The binder covered a largely hydrophobic surface on a hemerythrin from Noviherbaspirillum: a helical stretch with an aspartate near one end, flanked by two loops that offered exposed backbone and further nonpolar side chains.

Target sequence: MSTLVWSPQMELGIPGMDSAHQAFFAELAHIAAAPDDQFGALFFLLIAKLERDFEEEEELMERIDFPALNSHREQHARVLSGLHHVVPHVMNGNIGIGRHAIELLQEWFLFHLTTMDLALAVALDMNPGRGDLAASPTISPKPEPPQNRAAG

Starting minibinder, 93 residues: MNMEDLFKLLIGLIKGKITPKELKSIFKKLKKEFKGESEFKDELQKKFDKVEDVLDNKPELNPKDILIIFSVLLIIYKIFKRKREEEEKKKRR

In silico complex, binder last:
């Protein structure tokens, strides 16, 4: 399976969104490369981050009366539901299922970025006062440095 | 075509309200409209050709086909942003 990576051709021209997208792809790559004994903690943190980022994006879409908000929420809910279904398996030691979920998430996020977020970026450009997005990273906070942990 | 038209096209694509036949017609018009565009000249025209190939040869569009279509729309968006910024700079001089 091919690995999807961030490229400059994916830039939307909105610095806050572009920075958040780049940071998210970097975090996915970090989790994919993590040793098995660190994977579960990073997987759980990723899900928590996604929940926050999706909520912030949906709040923005509500604020600007975005026409595809319901479709967007449905996609977010499906992704989160799938990830939550995988969590017990990862916590029970089945890291392989978790790693497969990360591969699918990379592909899904590329699709989400290039379709839904482009439409959102255009909407914000048409109505700049409604978004209040001046370089603020409302979609994705910067990742914290990884913590060194003893096994177990 | 302007920014509002682009937005309506994007929303229609996301909601699945545009058939491949309609999309082929739209992109044929867009390719003609942006024929003289110099900033992304060869890249944009190559991407238009790729979109036409996808629309001519596939009855159903998969996610990779949609990404190709949106890559053209992203370039068009960037052209609109740049032209607007250039117009605003001229007004403020």
């Amino acid at each position: 399976m091919s690995t999807l990576v961030w490229s400059p051709q994916m830039e939307l021209g909105i610095p806050g969104m572009d920075s958040a997208h780049q940071a998210f792809f970097a975090e996915l790559a970090h989790i994919a490369a993590a040793p098995d004994d660190q994977f579960g903690a990073l997987f759980f943190l990723l899900i928590a981050k996604l929940e926050r980022d999706f909520e912030e994006e949906e709040e923005l879409m509500e604020r600007i009366d975005f026409p595809a908000l319901n479709s967007h929420r449905e996609q977010h809910a499906r992704v989160l539901s799938g990830l939550h279904h995988v969590v017990p398996h990862v916590m029970n030691g089945n890291i392989g299922i978790g790693r497969h979920a990360i591969e699918l998430l990379q592909e899904w996020f590329l699709f989400h970025l290039t379709t839904m977020d482009l439409a959102l970026a255009v909407a914000l450009d048409m109505n700049p006062g409604r978004g209040d997005l001046a370089a603020s990273p409302t979609i994705s906070p910067k990742p914290e440095p990884p913590q060194n942990r003893a096994a177990g | 075509m302007n920014m509002e038209d682009l937005f309506k096209l994007l929303i229609g694509l996301i909601k699945g309200k545009i058939t491949p036949k309609e999309l082929k017609s739209i992109f044929k018009k867009l390719k003609k409209e942006f024929k003289g565009e110099s900033e992304f000249k060869d890249e944009l025209q190559k991407k238009f050709d790729k979109v036409e190939d996808v629309l001519d040869n596939k009855p159903e569009l998969n996610p990779k086909d949609i990404l190709i279509i949106f890559s053209v729309l992203l370039i068009i968006y960037k052209i609109f942003k740049r032209k607007r910024e250039e117009e605003e700079k001229k007004k403020r001089r």

The helical stretch ran from target L110 to M126. Binder helix 1 lay over its later part and the F66–A68 loop, while binder helix 4 ran along it and reached the E11–G13 loop. All structures and effects described here are unverified predictions from a computational model. Each variant was compared with its parent, the best design up to that point. Mutations always refer to the binder.

## Variant 1: Y77F/K78A

Binder Y77 packed against target L118, A121, V122 and D125 and hydrogen-bonded to the A121 backbone, while K78 bonded to the backbone of target E11. The variant was predicted to bind far less tightly than the parent. No reliable pose emerged. Both mutations removed a hydrogen-bond donor, a plausible cost that could not yet be assigned to either.

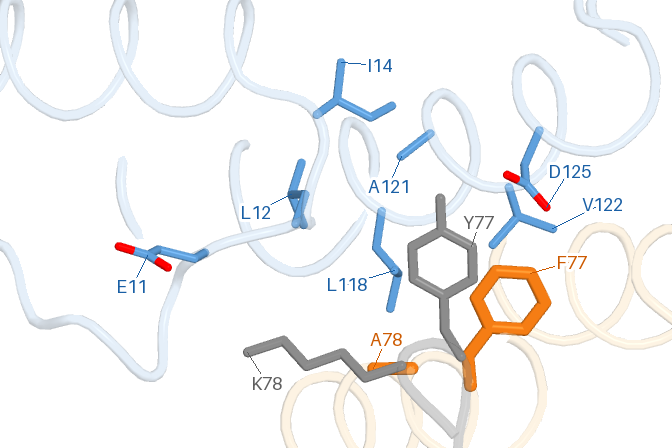
Y77F/K78A laid onto the parent's pose near target E11, L118, A121, V122 and D125, with old side chains gray, new ones orange and target residues blue. Here and below, any dashes link polar atoms that lie close in one sampled model; the text counts only contacts that most of the models share.

## Variant 2: K81Y/R84K

Binder K81 hydrogen-bonded to the backbone of target G13, and R84 formed a salt bridge with target D125. Once K81Y/R84K was introduced, the predicted interaction weakened sharply, and the binder could not be placed with confidence. Tyrosine removed a positive charge near the aspartate, and lysine offers fewer hydrogen bonds than arginine; either may have mattered.

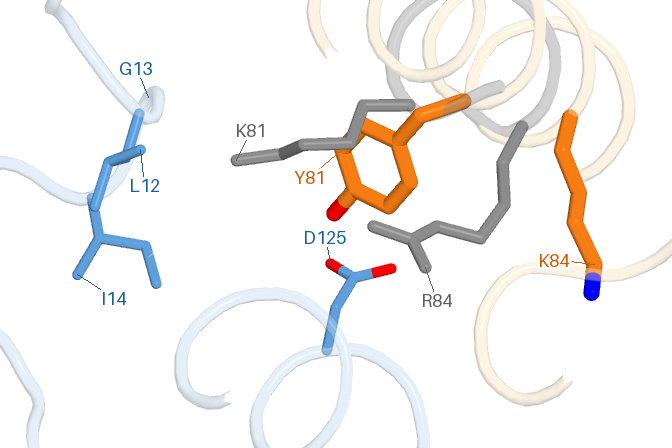
K81Y/R84K laid onto the parent's pose beside target L12, G13 and D125.

## Variant 3: L74D/Y77Q

Binder L74 rested on target L12 and L118, next to the Y77 ring on L118, A121, V122 and D125. The computed effect on binding was strongly negative, with no dependable pose. Losing the ring while bringing a charge against two leucines probably suited this nonpolar patch poorly.

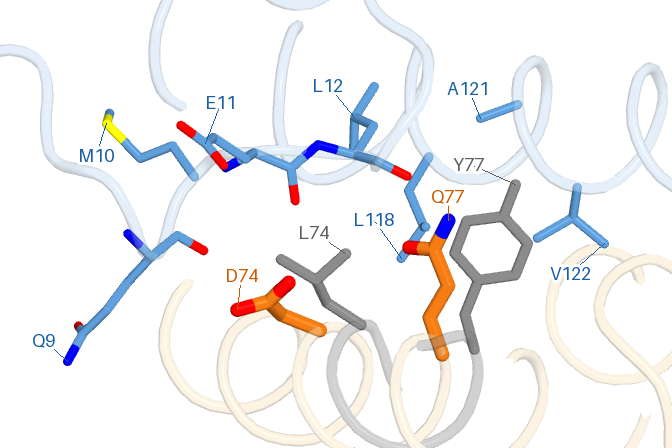
L74D/Y77Q laid onto the parent's pose near target E11, L12, L118, A121 and V122.

## Variant 4: L10Q/L73P

Binder L10 packed against target L118, A119 and V122, whereas L73 only grazed L118. Modelled engagement of the target was greatly reduced, and the binding pose was uncertain. Glutamine put a polar group on a hydrophobic surface, and proline could have distorted helix 4.

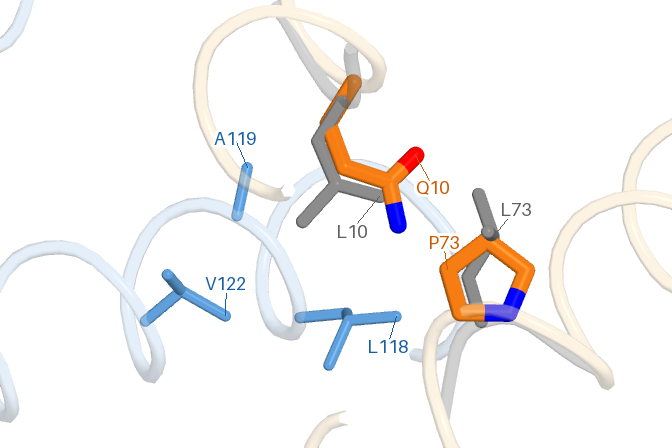
L10Q/L73P laid onto the parent's pose by target L118, A119 and V122.

## Variant 5: F7W/I11Y

Binder F7 spanned target F66, P67, V122, A123 and M126, and I11 also touched F66 and P67. These mutations gave a severely compromised predicted affinity and no trustworthy pose. Two larger side chains on adjacent helical turns may have crowded the target loop.

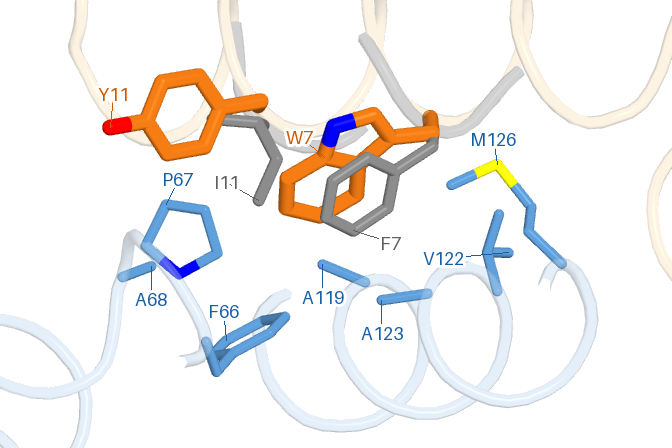
F7W/I11Y near target F66, P67, V122, A123 and M126.

## Variant 6: I66L/Y77F

Binder I66 touched target F111, and Y77 supplied ring packing and the bond to the target A121 backbone. The variant was expected to bind about as tightly as the parent, which was retained. L66 still met F111, F77 kept all four packing partners without the hydrogen bond, and binder K81 gained contact with target D125. The hydroxyl therefore looked dispensable, making K78A the likelier problem in variant 1.

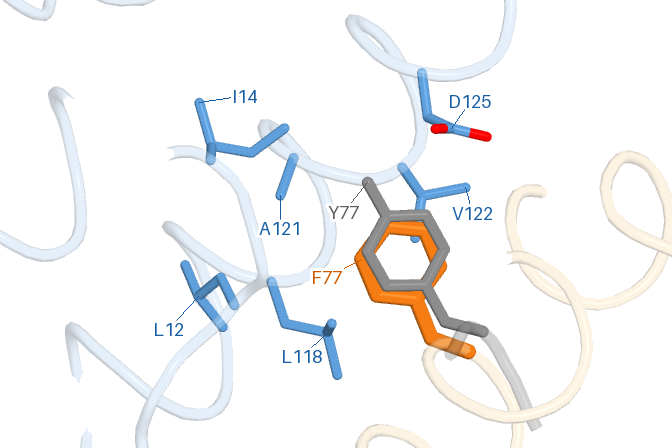
Y77F against target L118, A121, V122 and D125.

## Variant 7: I66M/L74I

Binder I66 lay against target F111, and L74 against L12 and L118. With I66M/L74I in place, the predicted interaction persisted essentially unaltered, and neither mutation was kept. M66 only brushed F111, while I74 retained both leucines. Binder F70 gained packing on target L118, and R84 a bond to the D125 backbone. Both mutated sites appeared to tolerate a similar hydrophobic side chain.

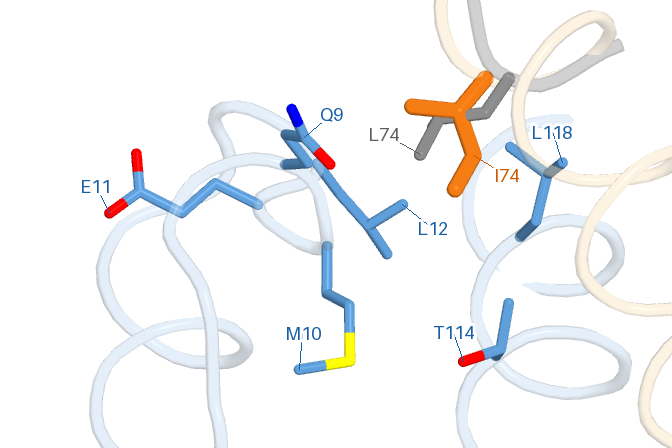
L74I beside target L12 and L118.

## Variant 8: L74N/Y77F

Binder L74 made only nonpolar contacts, with target L12 and L118, while Y77 packed on the target helix and bonded to A121. The predicted effect on binding was positive, and this variant became the parent.

N74 gave up L12, stayed on L118 and hydrogen-bonded to the backbone of target E11. F77 kept the ring contacts, and binder K81 again reached target D125. Because Y77F had been neutral alongside I66L, the asparagine was the likelier contributor, though it was never tested alone. A neutral amide can donate a hydrogen bond to loop backbone, which leucine, isoleucine and charged aspartate cannot.

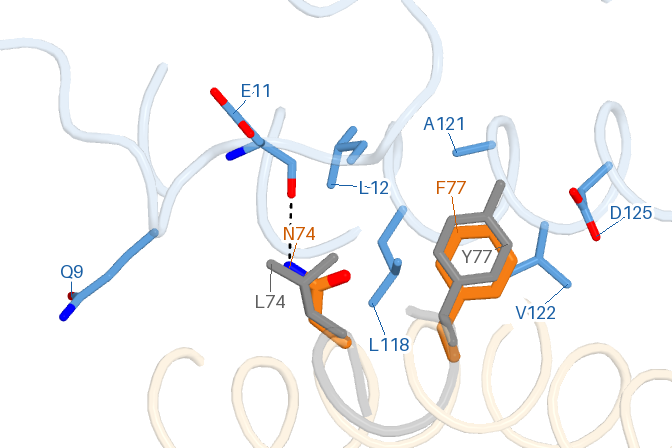
L74N/Y77F near target E11, L12, L118, A121, V122 and D125.

## Variant 9: E4F/F70M

Binder E4 touched target M126, and in the current parent F70 packed against target T114 and T115. Predicted engagement fell steeply. F4 still touched M126, M70 exchanged T114 for L118, and binder I14 gained target T115. These modest shifts did not explain so large a loss, although a flexible methionine may have covered the threonines less well than a ring.

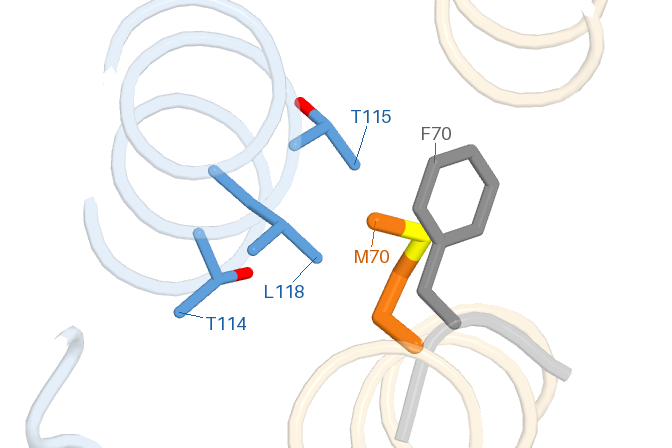
F70M beside target T114, T115 and L118.

## Variant 10: F7L/K81R

Binder F7 bridged the target's F66–P67 loop and V122, A123 and M126. K81 now bonded to the target L12 backbone and packed against D125. Together, F7L and K81R improved the predicted affinity, and both were carried forward.

L7 kept the three helical contacts and released the loop. R81 packed against G13 and D125, bonded to the G13 backbone and formed a salt bridge with D125. Arginine's broad charged group plausibly served loop and aspartate at once, but relief of crowding at position 7 could also have contributed.

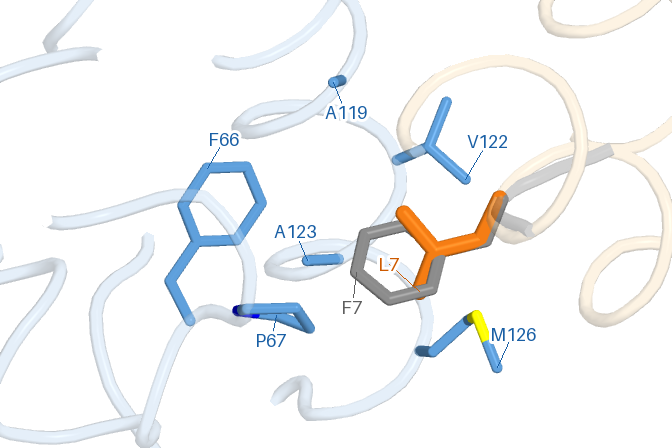
F7L near target F66, P67, V122, A123 and M126.

## Variant 11: F70M/R81M

Binder F70 covered target T114 and T115, and R81 linked target G13 and D125. The variant was predicted to bind far more weakly than the parent and had no well-defined pose. Methionine at 81 could form neither the salt bridge nor the backbone bond. F70M had also now appeared in two large losses, so either mutation could have been responsible.

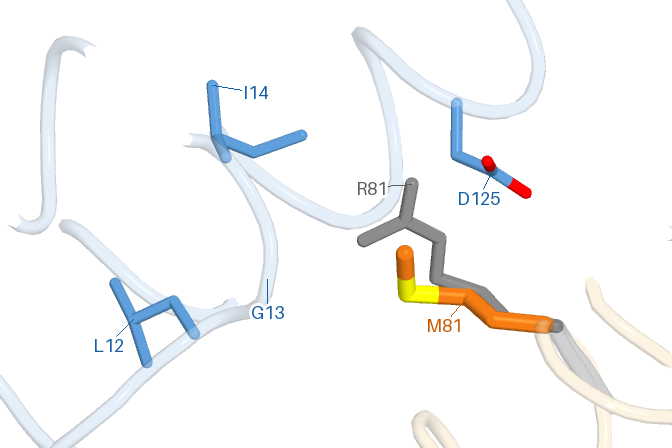
R81M beside target L12, G13 and D125.

## Variant 12: P63M/R84N

Binder P63 packed against target F111, and R84 paired with target D125. After these mutations, the modelled interaction weakened. M63 still touched F111, but N84 made no persistent contact with the target. The lost salt bridge was the simplest explanation, although replacing the proline might also have changed the start of helix 4.

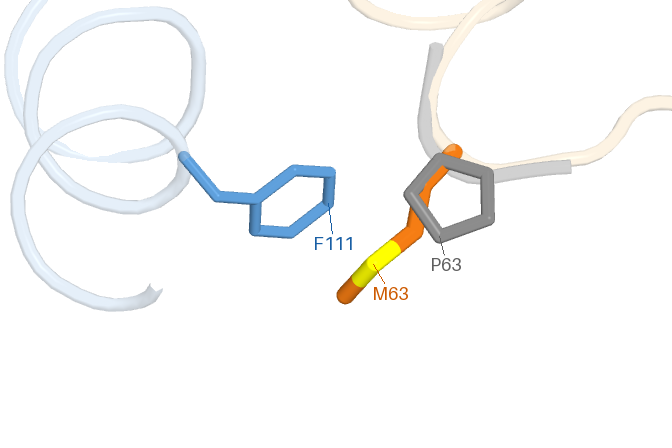
P63M against target F111.

## Variant 13: L6G/F77H

Binder L6 only skimmed target V122, while F77 sat on A121, V122 and D125. The expected effect on binding was heavily negative, and no convincing pose was found. Histidine is smaller and more polar than either ring that this site had accepted, and glycine may have destabilized helix 1.

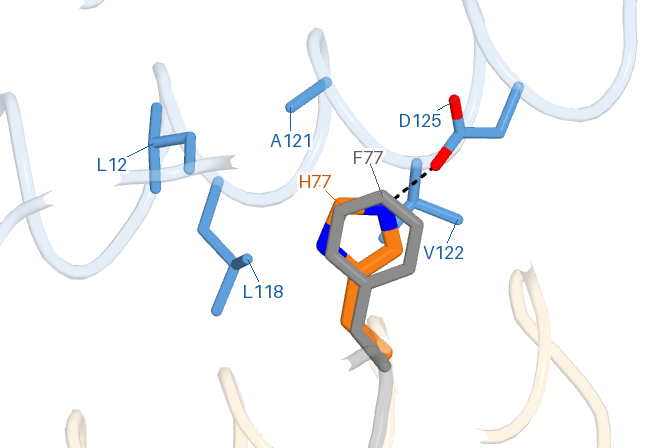
F77H near target L118, A121, V122 and D125.

## Variant 14: E43N/R84E

Binder E43, on helix 3, made marginal contact with target Q9, and R84 held its salt bridge to target D125. Computed engagement was reduced relative to the parent. N43 had no lasting target contact, and E84 placed a negative charge close to D125. Repulsion in place of attraction was the likely cause, consistent with the decline when R84N had removed the same salt bridge.

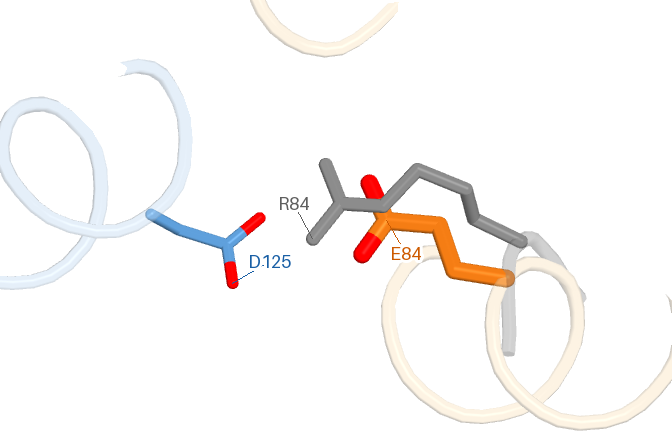
R84E beside target D125.

## Variant 15: L7F/F70S

Binder L7 touched target V122, A123 and M126, and F70 lay on T114 and T115. This pair gave a greatly diminished predicted affinity. F7 regained target F66 and P67, while S70 packed on T114 and bonded to its backbone but no longer reached T115. Elsewhere, binder I11 lost target P67, binder L67 lost target F111, and binder I14 gained target T115.

Earlier parents had accommodated F7, so suspicion fell mainly on F70S. A small residue with one hydrogen bond apparently could not replace the ring's coverage.

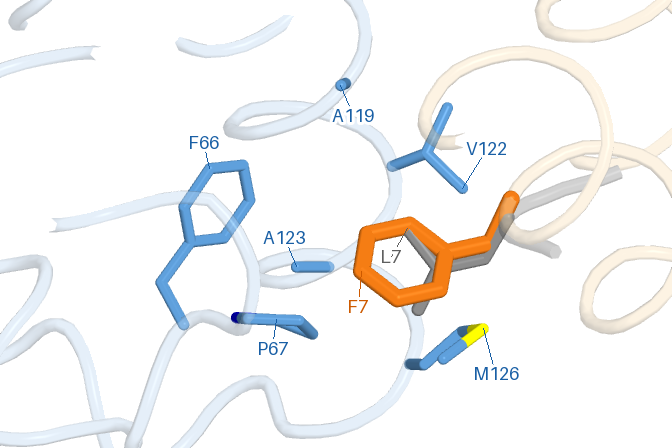
L7F near target F66, P67, V122, A123 and M126.

## Variant 16: L67M/K78R

Binder L67 packed against target F111 and T114, and K78 bonded to the target E11 backbone. The variant was predicted to bind more tightly than the parent, and both mutations were kept. M67 added target L110, and R78 bonded to the backbones of both P8 and E11, although binder R81 lost its contacts with target G13. Methionine's longer reach and arginine's additional donors each offered a plausible gain, and the two were not separated.

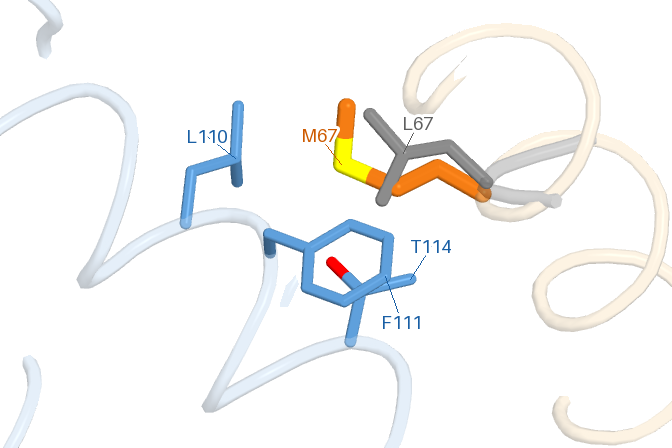
L67M against target L110, F111 and T114.

## The resulting design

Variant 16 was the best design overall, carrying F7L/L67M/L74N/Y77F/K78R/K81R. Its modelled interface was confident, and its predicted binding was far better than that of the starting design.

Final sequence: MNMEDLLKLLIGLIKGKITPKELKSIFKKLKKEFKGESEFKDELQKKFDKVEDVLDNKPELNPKDIMIIFSVLNIIFRIFRRKREEEEKKKRR

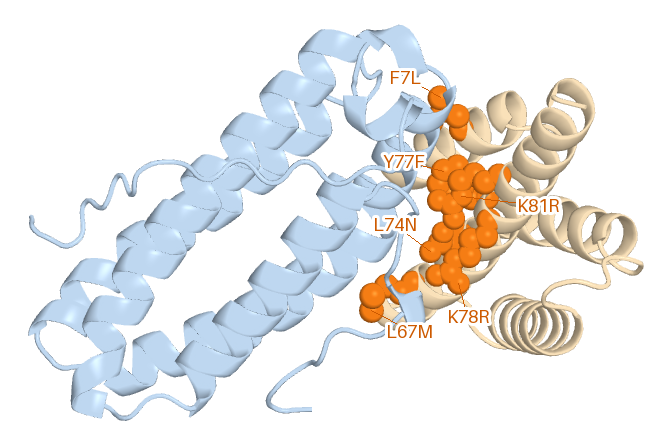
The final complex, with the target pale blue, the binder pale orange and side chains that differ from the start shown as orange spheres.

## What the target wants

Every variant changed two residues, so preferences at single positions remain inferences.

The predictions favor hydrophobic coverage of the target helix. On binder helix 1, M3, L7 and L10 covered the stretch from target L118 to M126, with I11 on the F66–P67 loop and I14 on M116. On helix 4, P63, I66 and M67 gathered around target F111. Phenylalanine was favored at binder position 70, over target T114, T115 and L118, since every variant replacing it fared far worse. Position 77 suited phenylalanine or tyrosine, with no evident need for the hydroxyl.

Along the polar edge, the predictions favor hydrogen-bond donors aimed at target backbone: asparagine at binder 74 for E11, and arginine at 78 for P8 and E11. They also favor arginines at 81 and 84 beside target D125, with R84 providing the salt bridge in the final model.

They argue against neutral or acidic replacements at binder 78, 81 or 84 wherever tried, polar residues at 10, 70 or 77, aspartate at 74, larger aromatics at 7 and 11 together, and proline or glycine within the contacting helices.